The starting design is an antibody Fv directed at a gene transfer agent family protein from Alphaproteobacteria. All structures and binding effects described here are computed predictions, and none is measured.

Target: MTISTMQFFGDAERAFALPMQQLVELERKLGCGAGAILNRLVAHQYAIADLVETIRLGLIGGGTSPFEAEALVVAYAHDRPLAEILPVALAVLEARFFGTAAAQETPSDE

Starting design: VH: QVQLVQSGAEVKKPGASVKVSCKAFGYIFTFSLIHWVRQAPGQGLEWVGWIFPFAGITNYAQKFQGRVTMTRDTSISTAYMELSRLRSDDTAVYYCARRANGEFYLRIWGQGTMVTVSS VL: DIQMTQSPSSVSASVGDRVTIACRASESVLSLLNWYQQRPGKAPQLLIYAASKLASGVPSRFSGSGSGTDFTLTINSLQPEDFATYYCQQGLIPPYTFGGGTKLEIK

Here is the predicted structure of the unmutated complex.
Amino acid sequence: MTISTMQFFGDAERAFALPMQQLVELERKLGCGAGAILNRLVAHQYAIADLVETIRLGLIGGGTSPFEAEALVVAYAHDRPLAEILPVALAVLEARFFGTAAAQETPSDE
Amino acid sequence: QVQLVQSGAEVKKPGASVKVSCKAFGYIFTFSLIHWVRQAPGQGLEWVGWIFPFAGITNYAQKFQGRVTMTRDTSISTAYMELSRLRSDDTAVYYCARRANGEFYLRIWGQGTMVTVSS
Amino acid sequence: DIQMTQSPSSVSASVGDRVTIACRASESVLSLLNWYQQRPGKAPQLLIYAASKLASGVPSRFSGSGSGTDFTLTINSLQPEDFATYYCQQGLIPPYTFGGGTKLEIK
């Protein structure tokens, strides 16, 4: 089971993951538990930092250097419509909560 | 594989309540939002609300606020929508649908539950 | 609430025709616009998400375009199974409202 997800961000497909180190840092930066962060994203009640830090730390956890991750969020998140970056942040966090196993999520023969 | 199976058709009188169930199969129930959408006969689709089974949090369209309650029972992977103080214009097929993770669209739909409100 | 307006409300067409269906939002929904197909007596099925991305298993004769407030679903070379009702839905903010639908009928 993997917590890594590939998401298009900015100009390329990029790997994102929140392994324990990045998840703990996310909670520290945002001042609340990961469950509260997920609920805020789902409920459209997020702060800017909920989106940007999830993406930045997700990039780092996915293998992007901290320097490059910061440059990427400056270039592609800071001045973009928040509704465009919300799906990326949500996918990264949901991959940590639920995994990324390809689902047989197509309708069955019902 | 992944499917949503809803309870059977209901006939109710005005003023009563109805509770429709939606049982999930093929995925871990708490991981995805369940939306409820209704369709009156010959009419279009109308969004009612969603429940996030993980936390039990809900969001309802303003039109239904105060009359709709969405709940879940995670032990049997089942979501519920209860609509109270029924009126004849609540007659509709009620669908549950699963949001795909990380996305904002409804990929998996239940078969629908016809609720008829007649005097 | 964001109002979604579809036009036309119905269209008659023949197998092999090209059909275009419009959807307009009362305020920008960016590209968070979905299209669903509903065959008589069936639940809706996802066709297009994010304005232009085909859902898994959807034939390439379907395409979506647009951003902001104006969106289009195009069906090239209609097939018998395409005669159905089509709904747009905005996915930006709750309530996730649908358009009024476009019924596509055989001529």

Residues are numbered sequentially along each chain, not by an antibody scheme. The Fv sits on a mostly helical surface. Heavy-chain Phe31, Leu33, Trp50, Phe52 and Phe54 cover a hydrophobic patch around target Leu38, Val42, Phe97 and Phe98. In CDR-H3, heavy-chain Arg98 and Arg99 form salt bridges with target Glu105 and Glu94, respectively, while the light chain meets target His44, Ala83 and Glu84. Each mutant is built on and compared with the best design so far, called the reference.

## Heavy-chain F52I, light-chain P94L

This mutant combines heavy-chain F52I with light-chain P94L and ranks lower than the starting design. In the reference, heavy-chain Phe52 lies against target Leu38, Val42 and Phe98, and light-chain Pro94 against target His44. The mutant cannot be placed reliably, but isoleucine may cover the patch less fully, and losing proline may loosen CDR-L3.

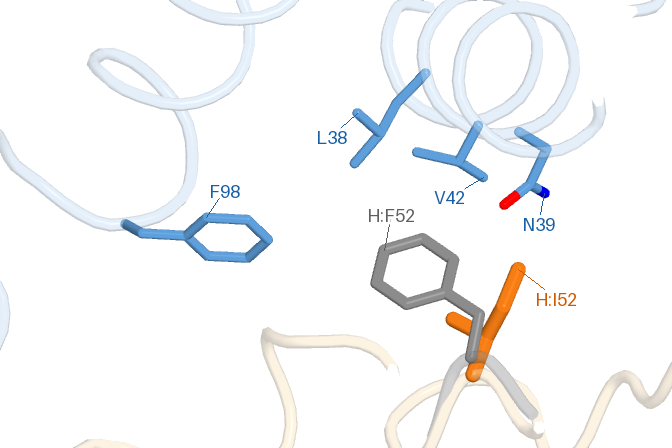
Heavy-chain F52I is shown with the old side chain in gray, the new one in orange, and target Leu38, Asn39, Val42 and Phe98 in blue. Each close-up shows one of several predicted models, with close polar atoms joined by dashes; the description keeps to bonds found in a majority of the models.

## Heavy-chain F54L, light-chain L30W

With heavy-chain F54L and light-chain L30W, predicted affinity falls. The original phenylalanine contacts target Leu38 and Phe97, and the original leucine target Ala83 and Glu84. The new contacts are uncertain, so either lost aromatic surface or added light-chain bulk could be responsible.

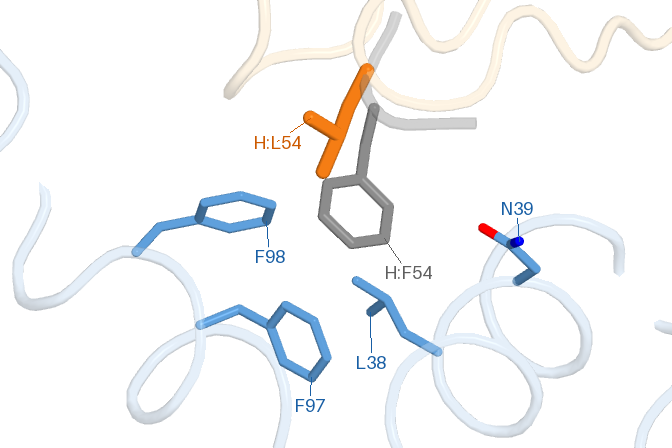
Heavy-chain F54L appears beside target Leu38, Asn39, Phe97 and Phe98.

## Heavy-chain L33F, F54I, I57L, N101R

Together, heavy-chain L33F, F54I, I57L and N101R give a far poorer predicted binder. In the reference, the first three positions cover target Val42, Leu38, Phe97 and Asn39, while heavy-chain Asn101 only grazes target Glu94 and Phe98. No dependable pose emerges. Reshaping several neighboring side chains may spoil their fit even when they remain hydrophobic.

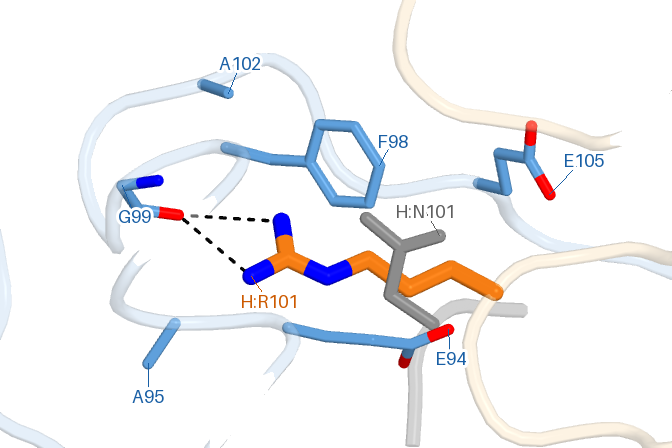
Heavy-chain N101R is drawn with target Glu94, Phe98 and Glu105.

## Heavy-chain F52V, G102Y

The modelled interaction gets much weaker with heavy-chain F52V and G102Y, and the binding geometry is unresolved. Valine probably cannot span the patch that phenylalanine covers. Heavy-chain Gly102 hydrogen-bonds to target Glu94 through its backbone, a close approach that may leave no room for a tyrosine ring.

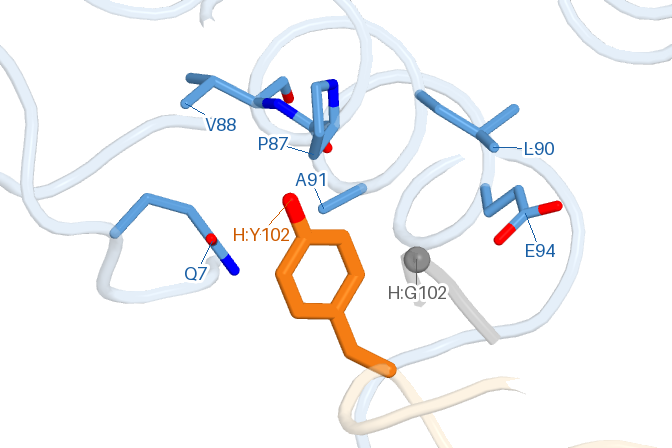
Heavy-chain G102Y is laid onto the reference pose, near target Gln7, Leu90, Ala91 and Glu94.

## Heavy-chain F54V, N101Y

Pairing heavy-chain F54V with N101Y is predicted to diminish binding. The first substitution removes the ring that meets target Leu38 and Phe97, and the second enlarges a residue in only light contact. The mutant has no trustworthy pose. Every replacement of heavy-chain Phe54 so far ranks lower, which suggests that the ring matters, although none is tested alone.

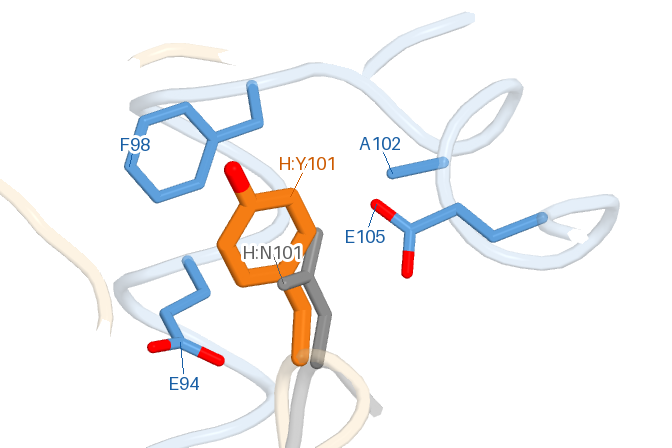
Heavy-chain N101Y is shown among target Glu94, Phe98, Ala102 and Glu105.

## Heavy-chain R98H, light-chain Y96D

The mutant carrying heavy-chain R98H and light-chain Y96D ranks lower. In the reference, the arginine pairs with target Glu105 and the tyrosine hydrogen-bonds to target His44. The new arrangement is uncertain, but a shorter, mostly neutral histidine is unlikely to keep the salt bridge, and aspartate lacks tyrosine's reach.

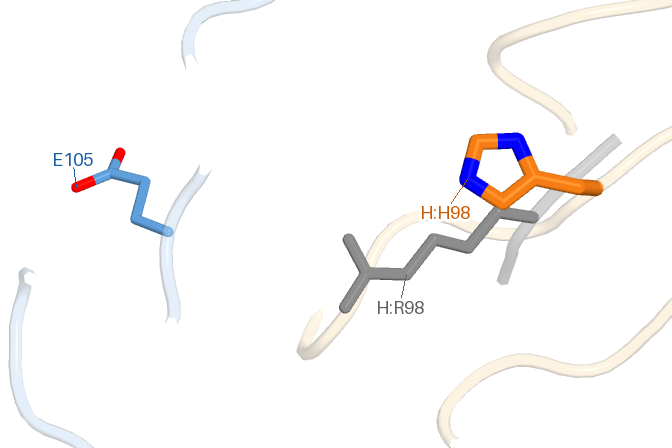
Heavy-chain R98H is drawn beside target Glu105.

## Light-chain S31R, L32Y

Predicted affinity rises with light-chain S31R and L32Y, and this mutant becomes the reference. Light-chain Leu32 only brushes target Ala83, whereas the tyrosine rests on target Pro87. Light-chain Ser31 has no consistent partner, and the arginine just reaches target Phe8. Aromatic rings pack well against proline, making the tyrosine a plausible contributor, though the two effects are not separated.

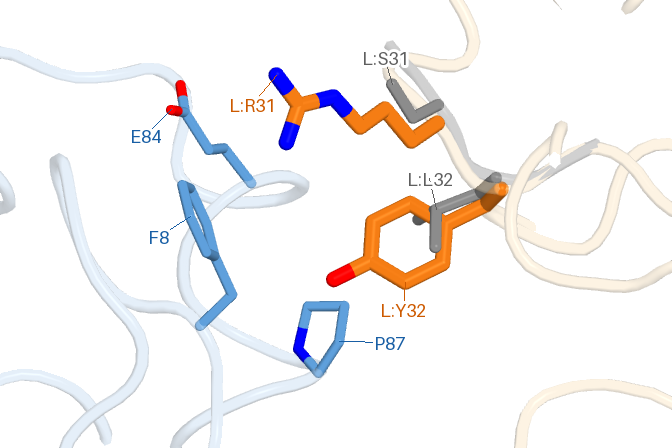
Light-chain L32Y and S31R are shown with target Phe8, Glu84 and Pro87, with the old binder laid onto the new pose.

## Heavy-chain F31H, L33I, R99L, light-chain L30D

Combining heavy-chain F31H, L33I and R99L with light-chain L30D makes the modelled interaction far weaker. In the reference, heavy-chain Phe31 meets target Phe98 and Gln104, and heavy-chain Leu33 meets target Val42. No pose is well supported, but charge offers a likely explanation. Heavy-chain R99L removes the salt bridge to target Glu94, and light-chain L30D puts an acid at a position facing target Glu84.

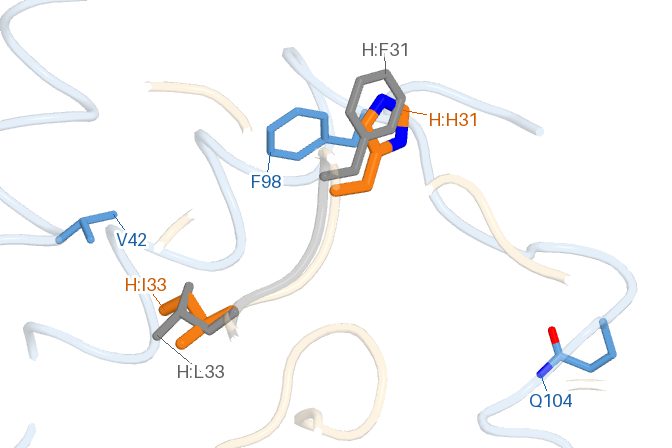
Heavy-chain F31H and L33I appear with target Val42, Phe98 and Gln104.

## Heavy-chain Y27W, F31L

Predicted affinity falls steeply with heavy-chain Y27W and F31L. The original tyrosine skims target Gln104, and the phenylalanine lies against target Phe98 and Gln104. The mutant cannot be positioned with confidence, and these contacts do not explain so large a loss.

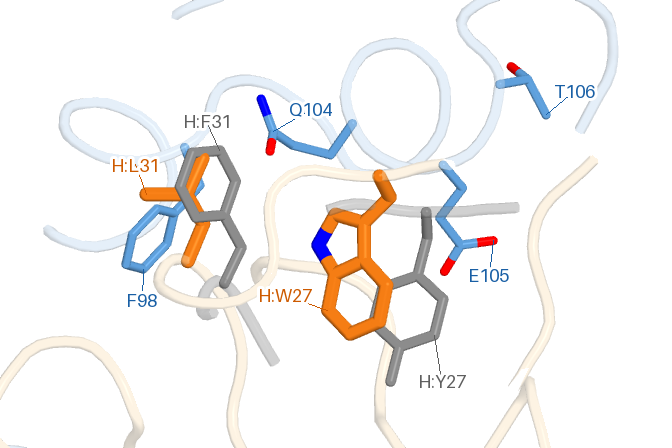
Heavy-chain F31L and Y27W are drawn with target Phe98, Gln104, Glu105 and Thr106.

## Heavy-chain N101W, G102H

Heavy-chain N101W with G102H yields a poorer predicted binder. In the current reference, the asparagine hydrogen-bonds to target Gln104 and the glycine backbone to target Glu94. Two rings may crowd this closely fitted stretch of CDR-H3, although there is no reliable pose to confirm it.

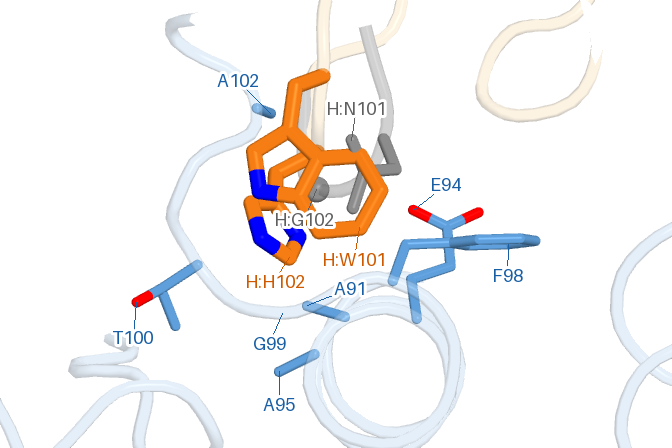
Heavy-chain N101W and G102H are shown near target Ala91, Glu94, Phe98 and Gly99.

## Heavy-chain F31S, L33W

Heavy-chain F31S and L33W are predicted to boost binding greatly, and both are carried forward. The serine keeps the contacts with target Phe98 and Gln104 and adds a hydrogen bond to the latter. The tryptophan retains target Val42, extends to Leu90 and hydrogen-bonds to Glu94. Both positions thus add polar bonding while preserving packing, which may explain the gain.

Elsewhere, the heavy-chain Gly102 backbone gains a bond to target Gln7, and heavy-chain Phe104 trades target Leu90 for Ala91. Light-chain Arg31 settles against target Phe8, while light-chain Leu92 leaves target Ala83.

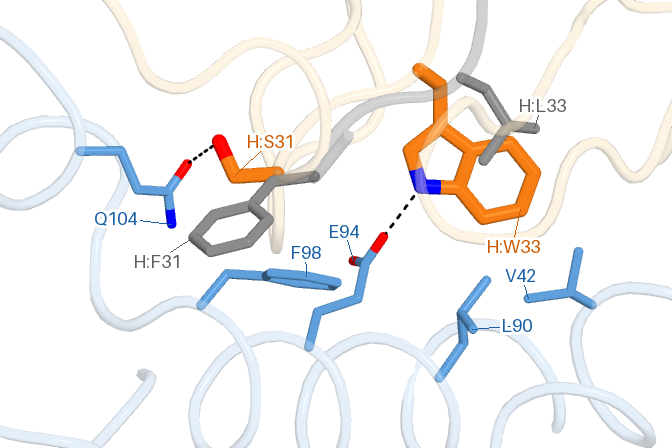
Heavy-chain F31S and L33W appear with target Val42, Leu90, Glu94, Phe98 and Gln104.

## Light-chain L30R, R31M

With light-chain L30R and R31M, the mutant ranks lower than the new reference. Light-chain Arg30 keeps the leucine's contact with target Glu84 and adds a salt bridge, but it also approaches target Arg80. The methionine preserves contact with target Phe8, and light-chain Leu92 regains target Ala83. Repulsion between the two arginines may outweigh the new ion pair.

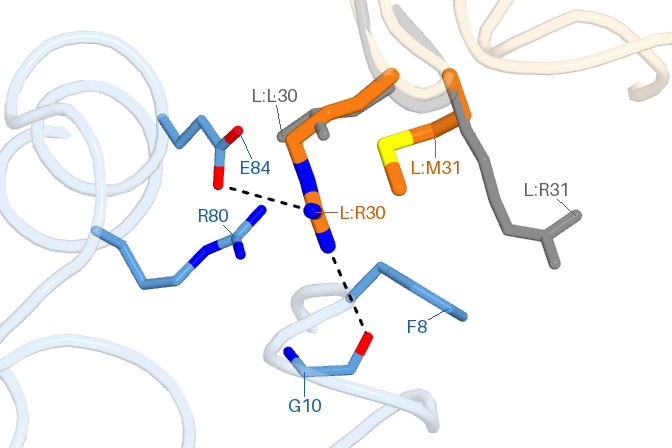
Light-chain L30R and R31M are drawn with target Phe8, Arg80 and Glu84.

## Heavy-chain T30W, S31W, G102L, light-chain L92R

Heavy-chain T30W, S31W and G102L with light-chain L92R produce a much poorer predicted binder, whose placement is unclear. In the reference, heavy-chain Thr30 grazes target Phe98, heavy-chain Ser31 bonds to target Gln104, and light-chain Leu92 rests on target Pro87. The heavy-chain Gly102 backbone bonds to both target Gln7 and Glu94. Added bulk probably disrupts these hydrogen bonds, and arginine brings charge to a nonpolar contact.

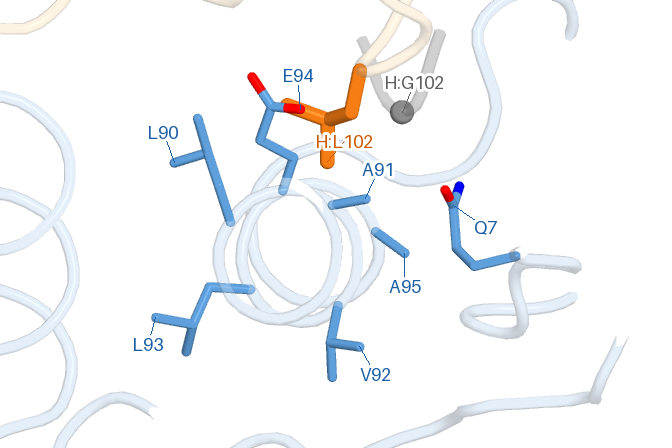
Heavy-chain G102L is laid onto the reference pose beside target Gln7, Leu90, Ala91 and Glu94.

## Heavy-chain W33L, N101G, light-chain R31S, Y32L

Predicted affinity falls sharply with heavy-chain W33L and N101G plus light-chain R31S and Y32L. Heavy-chain Leu33 keeps target Val42 but loses Leu90 and the bond to Glu94. Heavy-chain Gly101 gives up the asparagine's bonds to target Gln104 and the Gly99 backbone, and scarcely reaches Glu94. The light-chain substitutions forfeit their packing against target Phe8 and Pro87.

The pose also shifts, and heavy-chain Ile28 and Ser31 lose their bonds to target Gln104. New contacts from heavy-chain Trp50 to target Ala43, and from heavy-chain Phe104 to target His44 and Leu90, apparently do not compensate.

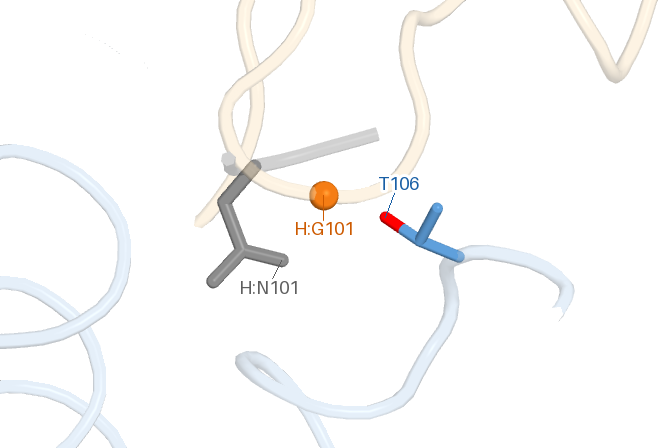
Heavy-chain N101G is shown with target Thr106, with the old binder laid onto the new pose.

## Heavy-chain S31H, W33Y, N101P, light-chain R31L

With heavy-chain S31H, W33Y and N101P plus light-chain R31L, the modelled interaction gets much stronger, and all four are kept. Heavy-chain His31 still contacts target Phe98 and Gln104, bonding to the latter through its own backbone. Heavy-chain Tyr33 retains target Val42 and the bond to Glu94, and packs against that glutamate in place of Leu90. Heavy-chain Pro101 exchanges the asparagine's hydrogen bonds for packing against target Phe98 and Gln104. Light-chain Leu31 gives target Phe8 a nonpolar partner.

Heavy-chain Ser32 and Arg98 gain bonds to target Gln104, and heavy-chain Ala100 meets target Ala101, though heavy-chain Phe54 loses target Leu38. Proline may stiffen CDR-H3 in a favorable shape, but no single substitution can be credited.

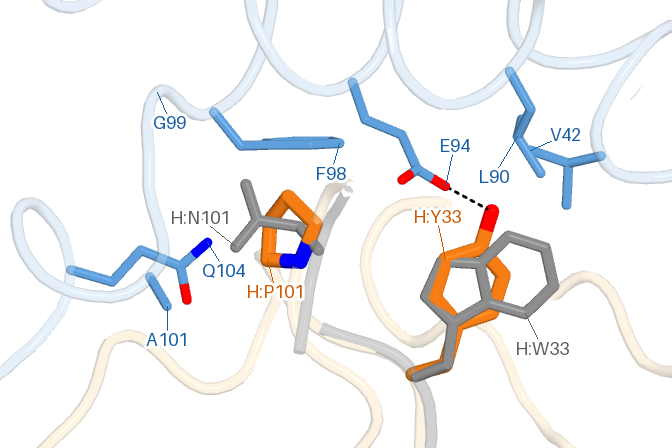
Heavy-chain N101P and W33Y appear with target Val42, Glu94, Phe98 and Gln104.

## What the predictions favor

This last mutant is the best design overall and a far better predicted binder than the starting Fv.

Final design: VH: QVQLVQSGAEVKKPGASVKVSCKAFGYIFTHSYIHWVRQAPGQGLEWVGWIFPFAGITNYAQKFQGRVTMTRDTSISTAYMELSRLRSDDTAVYYCARRAPGEFYLRIWGQGTMVTVSS VL: DIQMTQSPSSVSASVGDRVTIACRASESVLLYLNWYQQRPGKAPQLLIYAASKLASGVPSRFSGSGSGTDFTLTINSLQPEDFATYYCQQGLIPPYTFGGGTKLEIK

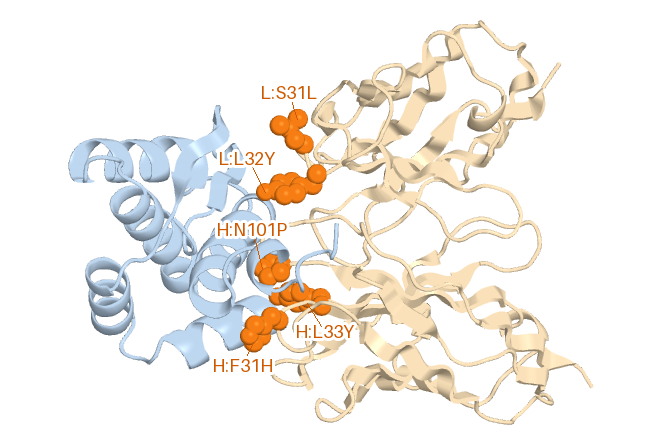
The whole final complex is shown with the target in pale blue, the binder in pale orange, and side chains that differ from the start as orange spheres.

The predictions favor aromatic cover of target Leu38, Val42 and Phe98 by heavy-chain Trp50, Phe52 and Phe54, together with heavy-chain Arg98 and Arg99 opposite target Glu105 and Glu94. Heavy-chain position 33 appears to suit tyrosine or tryptophan, rings that also hydrogen-bond to target Glu94. Around target Phe98 and Gln104, the higher-ranking designs use heavy-chain serine or histidine at 31 and asparagine or proline at 101. On the light chain, they use tyrosine at 32 against target Pro87 and a side chain at 31, such as leucine, long enough to reach target Phe8.

The predictions disfavor bulk at heavy-chain Gly102, aliphatic replacements for the CDR-H2 phenylalanines, loss of either salt-bridging arginine, and charge of either sign at light-chain position 30, near target Arg80 and Glu84. Because every mutant combines substitutions, each of these preferences remains an inference.